# Side-chain choices in a minibinder against a bacterial SnoaL-like protein

A phenylalanine ends the chain of the target, a bacterial SnoaL-like domain-containing protein, and side chains from the strands, helices and a loop of a 77-residue minibinder gathered around it. All structures and binding outcomes described here were predicted by computation, and none was measured in an experiment.

Target sequence: MSDSATEITNLIYTYAQLLDGGDLDGVARLFEHGRICGVQDGPPETVFAGSARVREMYDMATRIYEDGTPKTKHNTTNVQLYIDEVAGTARSTSYYCVTQATPELPLQVIVTGHYQDTFHRVDGAWCFDSRTMFVDQVGDVSRHLKF

Starting binder: SPPLSIIIADGGLTATQGENKIIADFDENVKELILNGVEIPTEGMIYADAKKYARELGDESPKRFFKEIKEYMTDLI

A model of the two together, with the target as the first chain:
């Protein structure tokens, strides 16, 4: 059994790898037992619970290019992780910085922000319980967002 | 101003705000467009065309409608 901190940290970094690789089904599966919140304590339309709803969120939001990827790198840093082994719950905070390059967009940072994450054990394995996304600085997101 | 309502379902997005409405699929094809209560023909229209149409109208209500949709979408990055 791997250490809980390693397992949870791998979930955090796997999210970025799957998304930047264009594996939107994989991203959605990370939230089979959880939810993504676009804003803290927002109305229901900003909450996407379960893999099906998360998959629809990325279908709506994320432009996928001809190579099957969004042409982004989500760089996750400054991870702080707090684990309650007895309760089987955890929380973390982290920064994200998204870079993008397309034929029409020189390599640049398009957005920065931070995550507030919670995790729980389901059948002995750590899973996302929630990810709340905070947008801090916005650059040129026009080539990443579909609408 | 009237509240923005967004529903994501059935392979697309439905947004309404006051007398403005748009239905678009996830490939960005516009299925319905109503601006200031007036139905706009959508054959061959993509989402960017609808935004351009609203901008060229010059009215604040359709422009605010598309601005607020973008703000909602940015929160989902």
């Amino acid at each position: 059994m791997s250490d809980s901190a390693t397992e949870i940290t791998n979930l955090i970094y796997t999210y970025a790898q799957l998304l930047d690789g264009g594996d939107l089904d994989g991203v959605a599966r990370l939230f089979e037992h959880g939810r993504i919140c676009g804003v803290q304590d927002g109305p229901p339309e900003t909450v996407f619970a379960g893999s099906a709803r998360v998959r629809e969120m990325y279908d709506m939001a994320t432009r996928i290019y001809e190579d099957g990827t969004p042409k982004t790198k989500h760089n996750t840093t400054n991870v702080q992780l707090y684990i309650d082994e007895v309760a089987g719950t955890a929380r973390s905070t982290s920064y994200y910085c998204v870079t993008q390059a397309t034929p029409e967009l020189p390599l640049q940072v398009i957005v920065t922000g931070h995550y507030q994450d919670t995790f729980h054990r389901v059948d002995g394995a750590w899973c996302f319980d929630s990810r709340t996304m905070f947008v801090d600085q916005v650059g040129d997101v026009s080539r990443h967002l579909k609408f | 101003s009237p509240p923005l309502s967004i529903i994501i379902a059935d392979g697309g997005l439905t947004a309404t705000q006051g007398e403005n409405k748009i239905i678009a699929d996830f490939d960005e094809n516009v299925k319905e467009l109503i601006l200031n209560g007036v139905e706009i023909p959508t054959e061959g229209m993509i989402y960017a065309d609808a935004k351009k149409y609203a901008r060229e109208l010059g009215d604040e209500s359709p422009k605010r409608f598309f601005k607020e949709i973008k703000e909602y979408m940015t929160d989902l990055i």

Besides enclosing that residue, Phe147, the starting binder laid its first strand and second helix against target Phe48, Met57 and Met60. Each candidate was made from the best design so far, the incumbent, and compared with it. A mutation was carried forward only when its candidate became the incumbent.

1. Leu76→Tyr changed a residue in the binder's second helix that rested against target Phe48 and Met57. Computed binding went up, and the candidate became the incumbent. Tyrosine kept those partners, reached target Gly38 and Met60, and formed a hydrogen bond to the backbone of target Thr46. The larger ring probably filled this hydrophobic patch better while its hydroxyl found a polar partner.

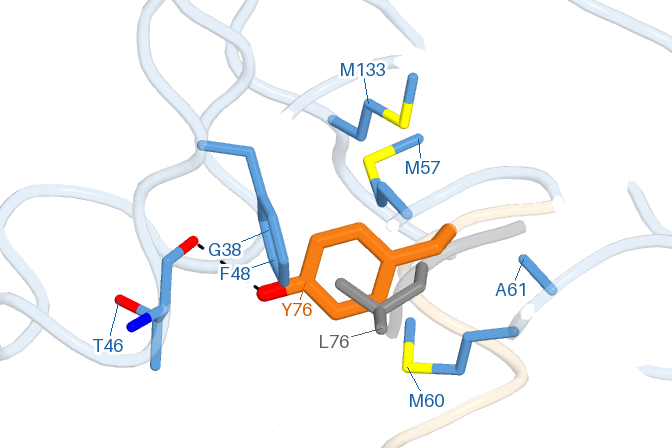
Leu76→Tyr, with the old side chain in gray, the new one in orange and target residues, including Thr46, Phe48 and Met57, in blue. These views use one predicted model apiece and draw its polar contacts as dashes; the discussion ignores those that don't recur across predictions.

2. Tyr76→Thr replaced the ring that now lay among target Gly38, Phe48, Met57 and Met60. Computed binding fell sharply. Threonine only grazed target Met57, Ala61 and Met133, and the bond to target Thr46 was gone. It was probably too short to span the patch.

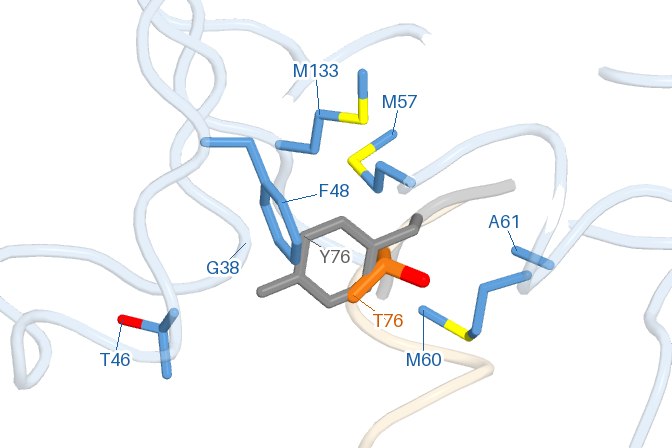
Tyr76→Thr among target Phe48, Met57, Ala61 and Met133.

3. Tyr72→Pro altered the preceding turn of the helix, where tyrosine touched target Met60 and hydrogen-bonded to the backbone of target Glu45. The result was a large drop in computed binding. No reliable arrangement of the complex emerged, so the new contacts could not be read. Proline lacks the amide hydrogen needed within a helix and may have distorted this one.

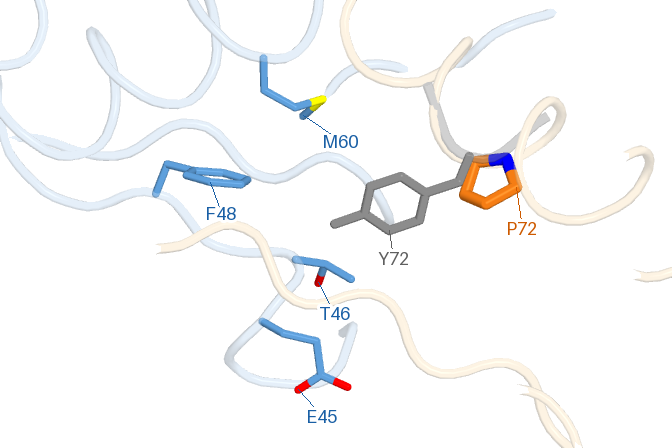
Tyr72→Pro beside target Glu45, Thr46, Phe48 and Met60.

4. Tyr72→His put a smaller ring in place of the same link to target Glu45 and Met60. Computed binding went down. Histidine made neither contact and merely brushed target Thr46, which suggested insufficient reach. Its milder penalty relative to proline was consistent with a helix left intact.

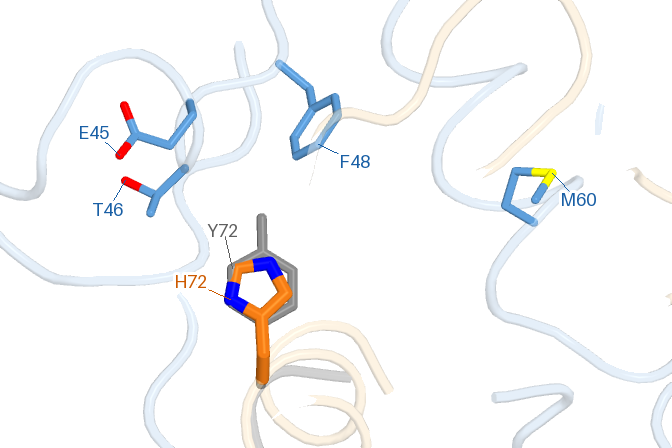
Tyr72→His with target Glu45, Thr46 and Met60.

5. Tyr76→Asn exchanged the ring that covered target Phe48 and Met57, and bonded to target Thr46, for a small amide. This lowered computed binding greatly. Asparagine held on to target Met57 alone, and binder Ile77 lost target Val141. As with threonine, a polar group apparently achieved little without a large nonpolar body to position it.

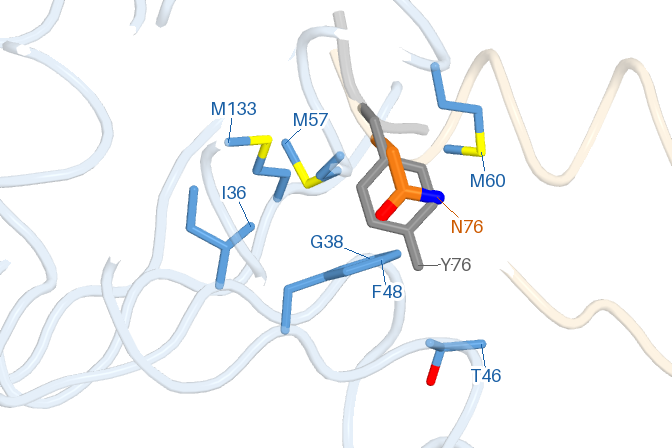
Tyr76→Asn among target Ile36, Thr46, Phe48 and Met57.

6. Phe26→Ser shortened a binder loop residue that lay against target Glu56, Asp59, Met60 and Phe147 and made a backbone hydrogen bond to target Lys146. Computed binding declined. Serine kept only a faint contact with target Phe147, and nearby binder Glu28 lost its salt bridge to target Arg63. The loss of the backbone bond as well suggested that the whole loop had shifted.

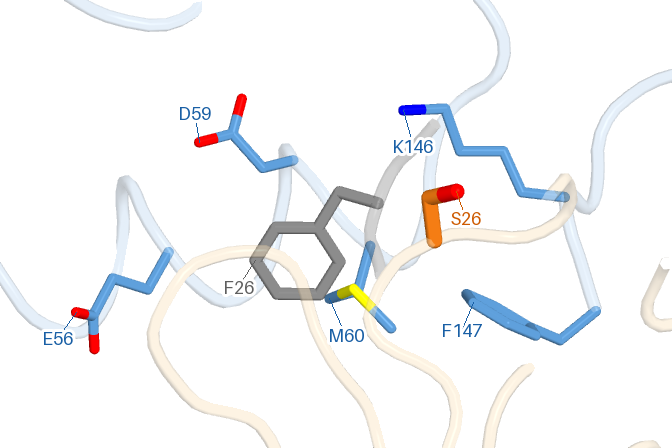
Phe26→Ser near target Asp59, Met60, Lys146 and Phe147.

7. Lys70→Val removed a charge from the second helix, at a position that only skimmed target Val141, Leu145 and Phe147. Computed binding was essentially unchanged, and the incumbent stayed. Valine remained at the fringe of target Leu145 and Phe147, although binder Ile69 gained contact with the latter. Neither side chain at position 70 seemed to contribute much.

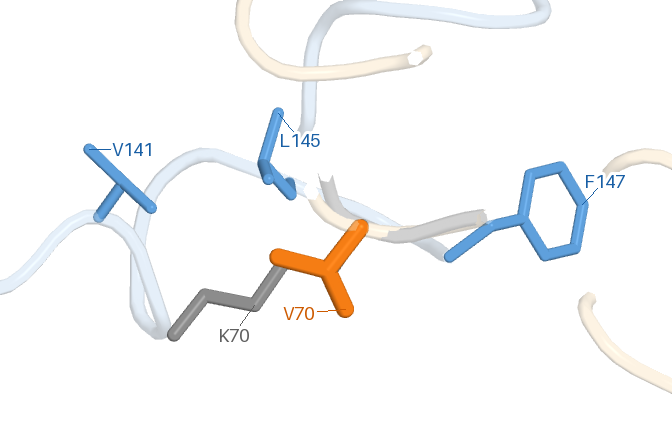
Lys70→Val with target Val141, Leu145 and Phe147.

8. Tyr76→Ile substituted a branched hydrocarbon for the ring spanning target Gly38, Thr46, Phe48, Met57 and Met60. Computed binding decreased, though less than with threonine or asparagine. Isoleucine retained target Gly38 and Phe48 but gave up the methionines and the hydrogen bond. The series implied that nonpolar bulk mattered here, with tyrosine adding useful reach and a hydroxyl.

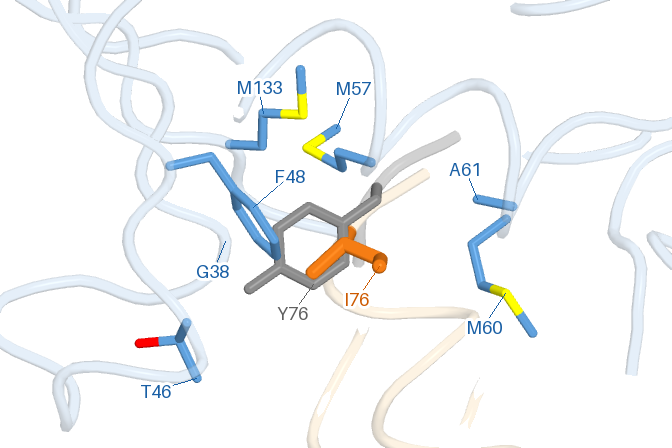
Tyr76→Ile among target Gly38, Phe48, Met57 and Met60.

9. Asp75→Asn neutralized a second-helix residue that sat against target Gly38. Computed binding rose markedly, making this candidate, which also carried Tyr76, the incumbent. Asparagine touched the same glycine, and binder Ile69 settled onto target Phe147. That contact had also appeared in candidate 7 without benefit, so the contacts did not explain the gain. One possibility was that a neutral amide cost less than a carboxylate to withdraw from water.

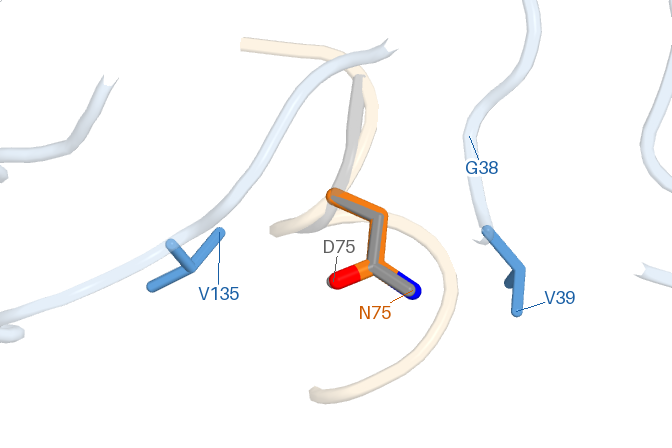
Asp75→Asn beside target Gly38, Val39 and Val135.

10. Thr42→Val swapped a hydroxyl for a methyl group in a binder loop, at a residue with no lasting target contact. Computed binding went down. Valine also stayed clear of the target, while binder Tyr72 lost target Met60 and binder Ala24 gained target Phe147. These remote shifts offered no clear cause, though the hydroxyl may have supported the binder's own fold.

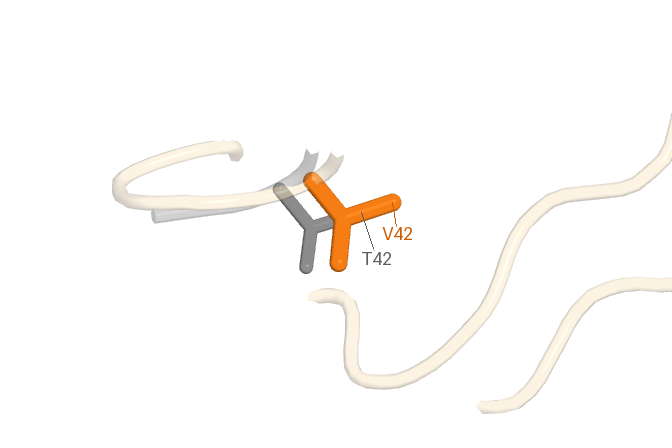
Thr42→Val, with no target residue near enough to be drawn.

11. Phe26→Lys placed a positive charge where the ring had met target Glu56, Asp59, Met60 and Phe147. Computed binding improved, and Lys26 joined Asn75 and Tyr76 in the incumbent. Unlike serine, lysine preserved both the contact with target Asp59 and the backbone bond to target Lys146. Elsewhere, binder Gly11 gained a backbone bond to target Glu56 and binder Ile7 reached target Glu45, while binder Tyr72 lost its links to target Glu45 and Met60. A long, positive side chain plausibly suited this acidic edge, although no salt bridge from the lysine was seen.

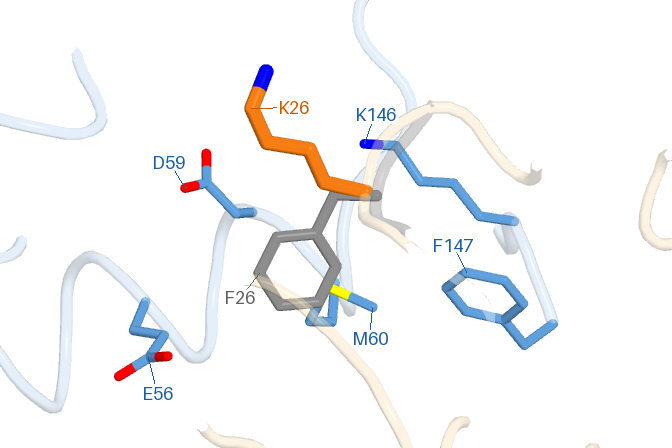
Phe26→Lys near target Glu56, Asp59 and Lys146.

12. Glu28→Asp trimmed a methylene from the binder loop residue that paired with target Arg63 and leaned on target Lys146 and Phe147. A steep fall in computed binding followed. Aspartate formed no salt bridge and scarcely reached the target's terminal residues, and binder Lys26 lost target Asp59. The charge apparently helped only on a side chain long enough to deliver it.

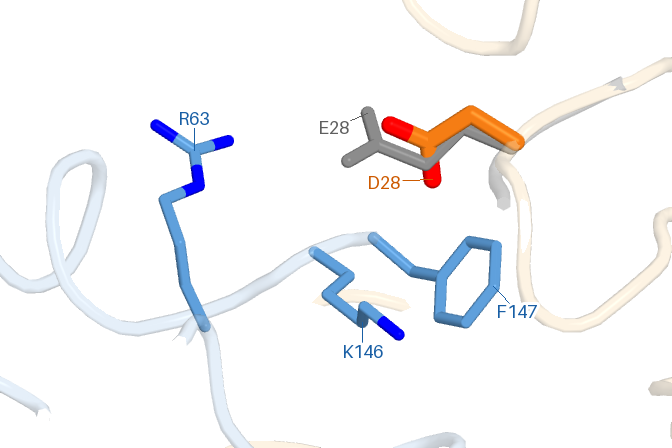
Glu28→Asp with target Arg63, Lys146 and Phe147.

13. Ile8→Thr changed a first-strand residue that pressed against target Phe48, Glu56 and Met60 and made a backbone hydrogen bond to target Arg53. Computed binding dropped far below the incumbent's. Threonine still touched target Phe48 and Met60, but the backbone bond disappeared, as did the one between binder Gly11 and target Glu56. Both residues suit a strand, so isoleucine's greater nonpolar bulk was probably what seated this segment.

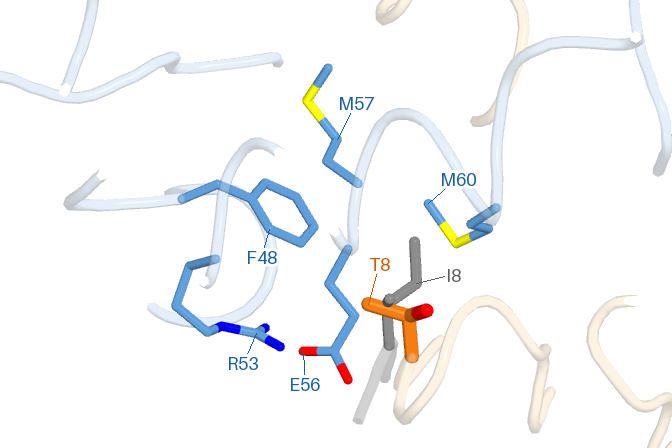
Ile8→Thr among target Phe48, Arg53, Glu56 and Met60.

14. Glu28→Ile made a hydrophobic residue of the acid that bridged to target Arg63 and lay along target Lys146 and Phe147. Computed binding was reduced. Isoleucine maintained the packing but could not form the salt bridge. Its smaller penalty relative to aspartate suggested that glutamate contributed through both packing and charge.

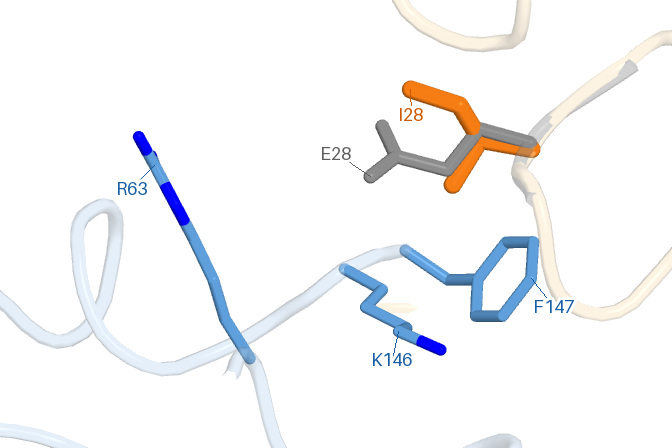
Glu28→Ile beside target Arg63, Lys146 and Phe147.

15. Ile6→Val took a carbon from a first-strand residue in only glancing contact with target Glu45. Computed binding held about level, and the mutation was not kept. Valine made the same marginal contact, as might be expected of a conservative change at the rim of an interface.

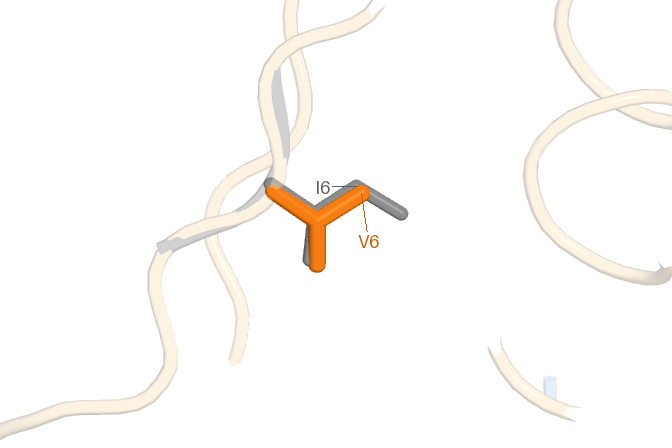
Ile6→Val, with no target residue close enough to appear.

16. Thr74→Tyr enlarged a second-helix residue that rested on target Val135. Computed binding went down substantially. The ring left that valine for target Val138, Val141 and Leu145, while binder Ile7, Ile69 and Tyr72 lost target Glu45, Phe147 and Thr46, respectively. Accommodating the ring probably displaced the binder, so that new local packing came at a cost across the interface.

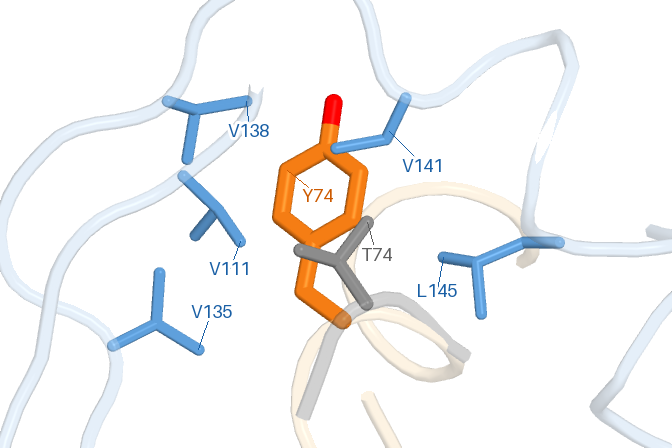
Thr74→Tyr among target Val135, Val138, Val141 and Leu145.

17. Ile69→Lys introduced a charge where the second helix touched target Phe147. The loss in computed binding was large. Lysine still lay against that residue and added a hydrogen bond to its backbone, but binder Asp10 and Gly11 lost their backbone bonds to target Glu56, and binder Ile7 left target Glu45. The new bond seemingly could not repay those losses or the cost of a charge in nonpolar surroundings.

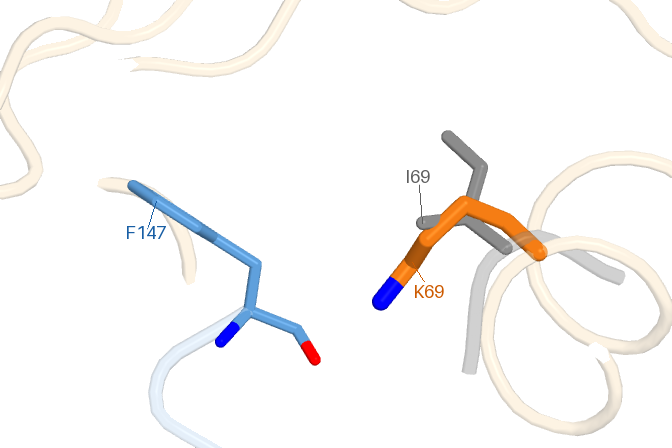
Ile69→Lys beside target Phe147.

The best design overall was candidate 11, which carried Phe26→Lys/Asp75→Asn/Leu76→Tyr. Its computed binding was far above that of the starting binder, and its interface was predicted with confidence.

Final binder: SPPLSIIIADGGLTATQGENKIIADKDENVKELILNGVEIPTEGMIYADAKKYARELGDESPKRFFKEIKEYMTNYI

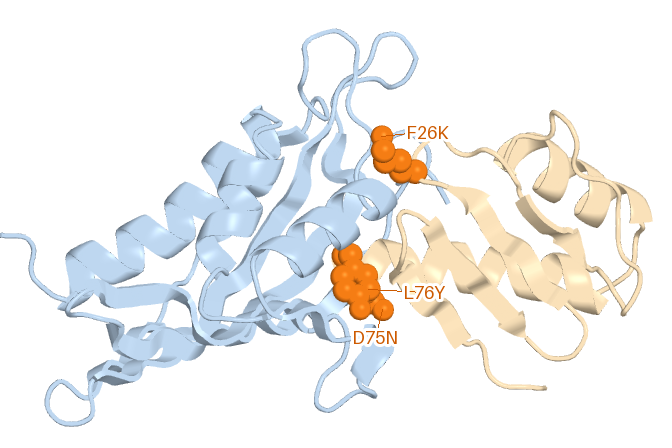
The whole final complex, with the target in pale blue, the binder in pale orange and the side chains that differ from the start as orange spheres.

Against this target, the predictions favored substantial nonpolar side chains on the patch around target Phe48, Met57 and Met60: isoleucine at binder position 8, and tyrosine at 76, which also bonded to the target backbone. Along the binder's second helix they preferred isoleucine at 69 against target Phe147, tyrosine at 72, a compact threonine at 74 and a neutral amide at 75. Binder Met73 and Ile77 also packed against hydrophobic target residues, but neither was varied.

At the charged edge, the predictions favored long, complementary side chains: lysine at binder position 26 beside target Asp59, and glutamate at 28 reaching target Arg63. Binder positions 6 and 70 tolerated valine, whereas position 42 did not, despite lying outside the interface. The binder changes most strongly disfavored were small polar residues at 8 or 76, a shortened acid at 28, lysine at 69, proline at 72 and a bulky ring at 74.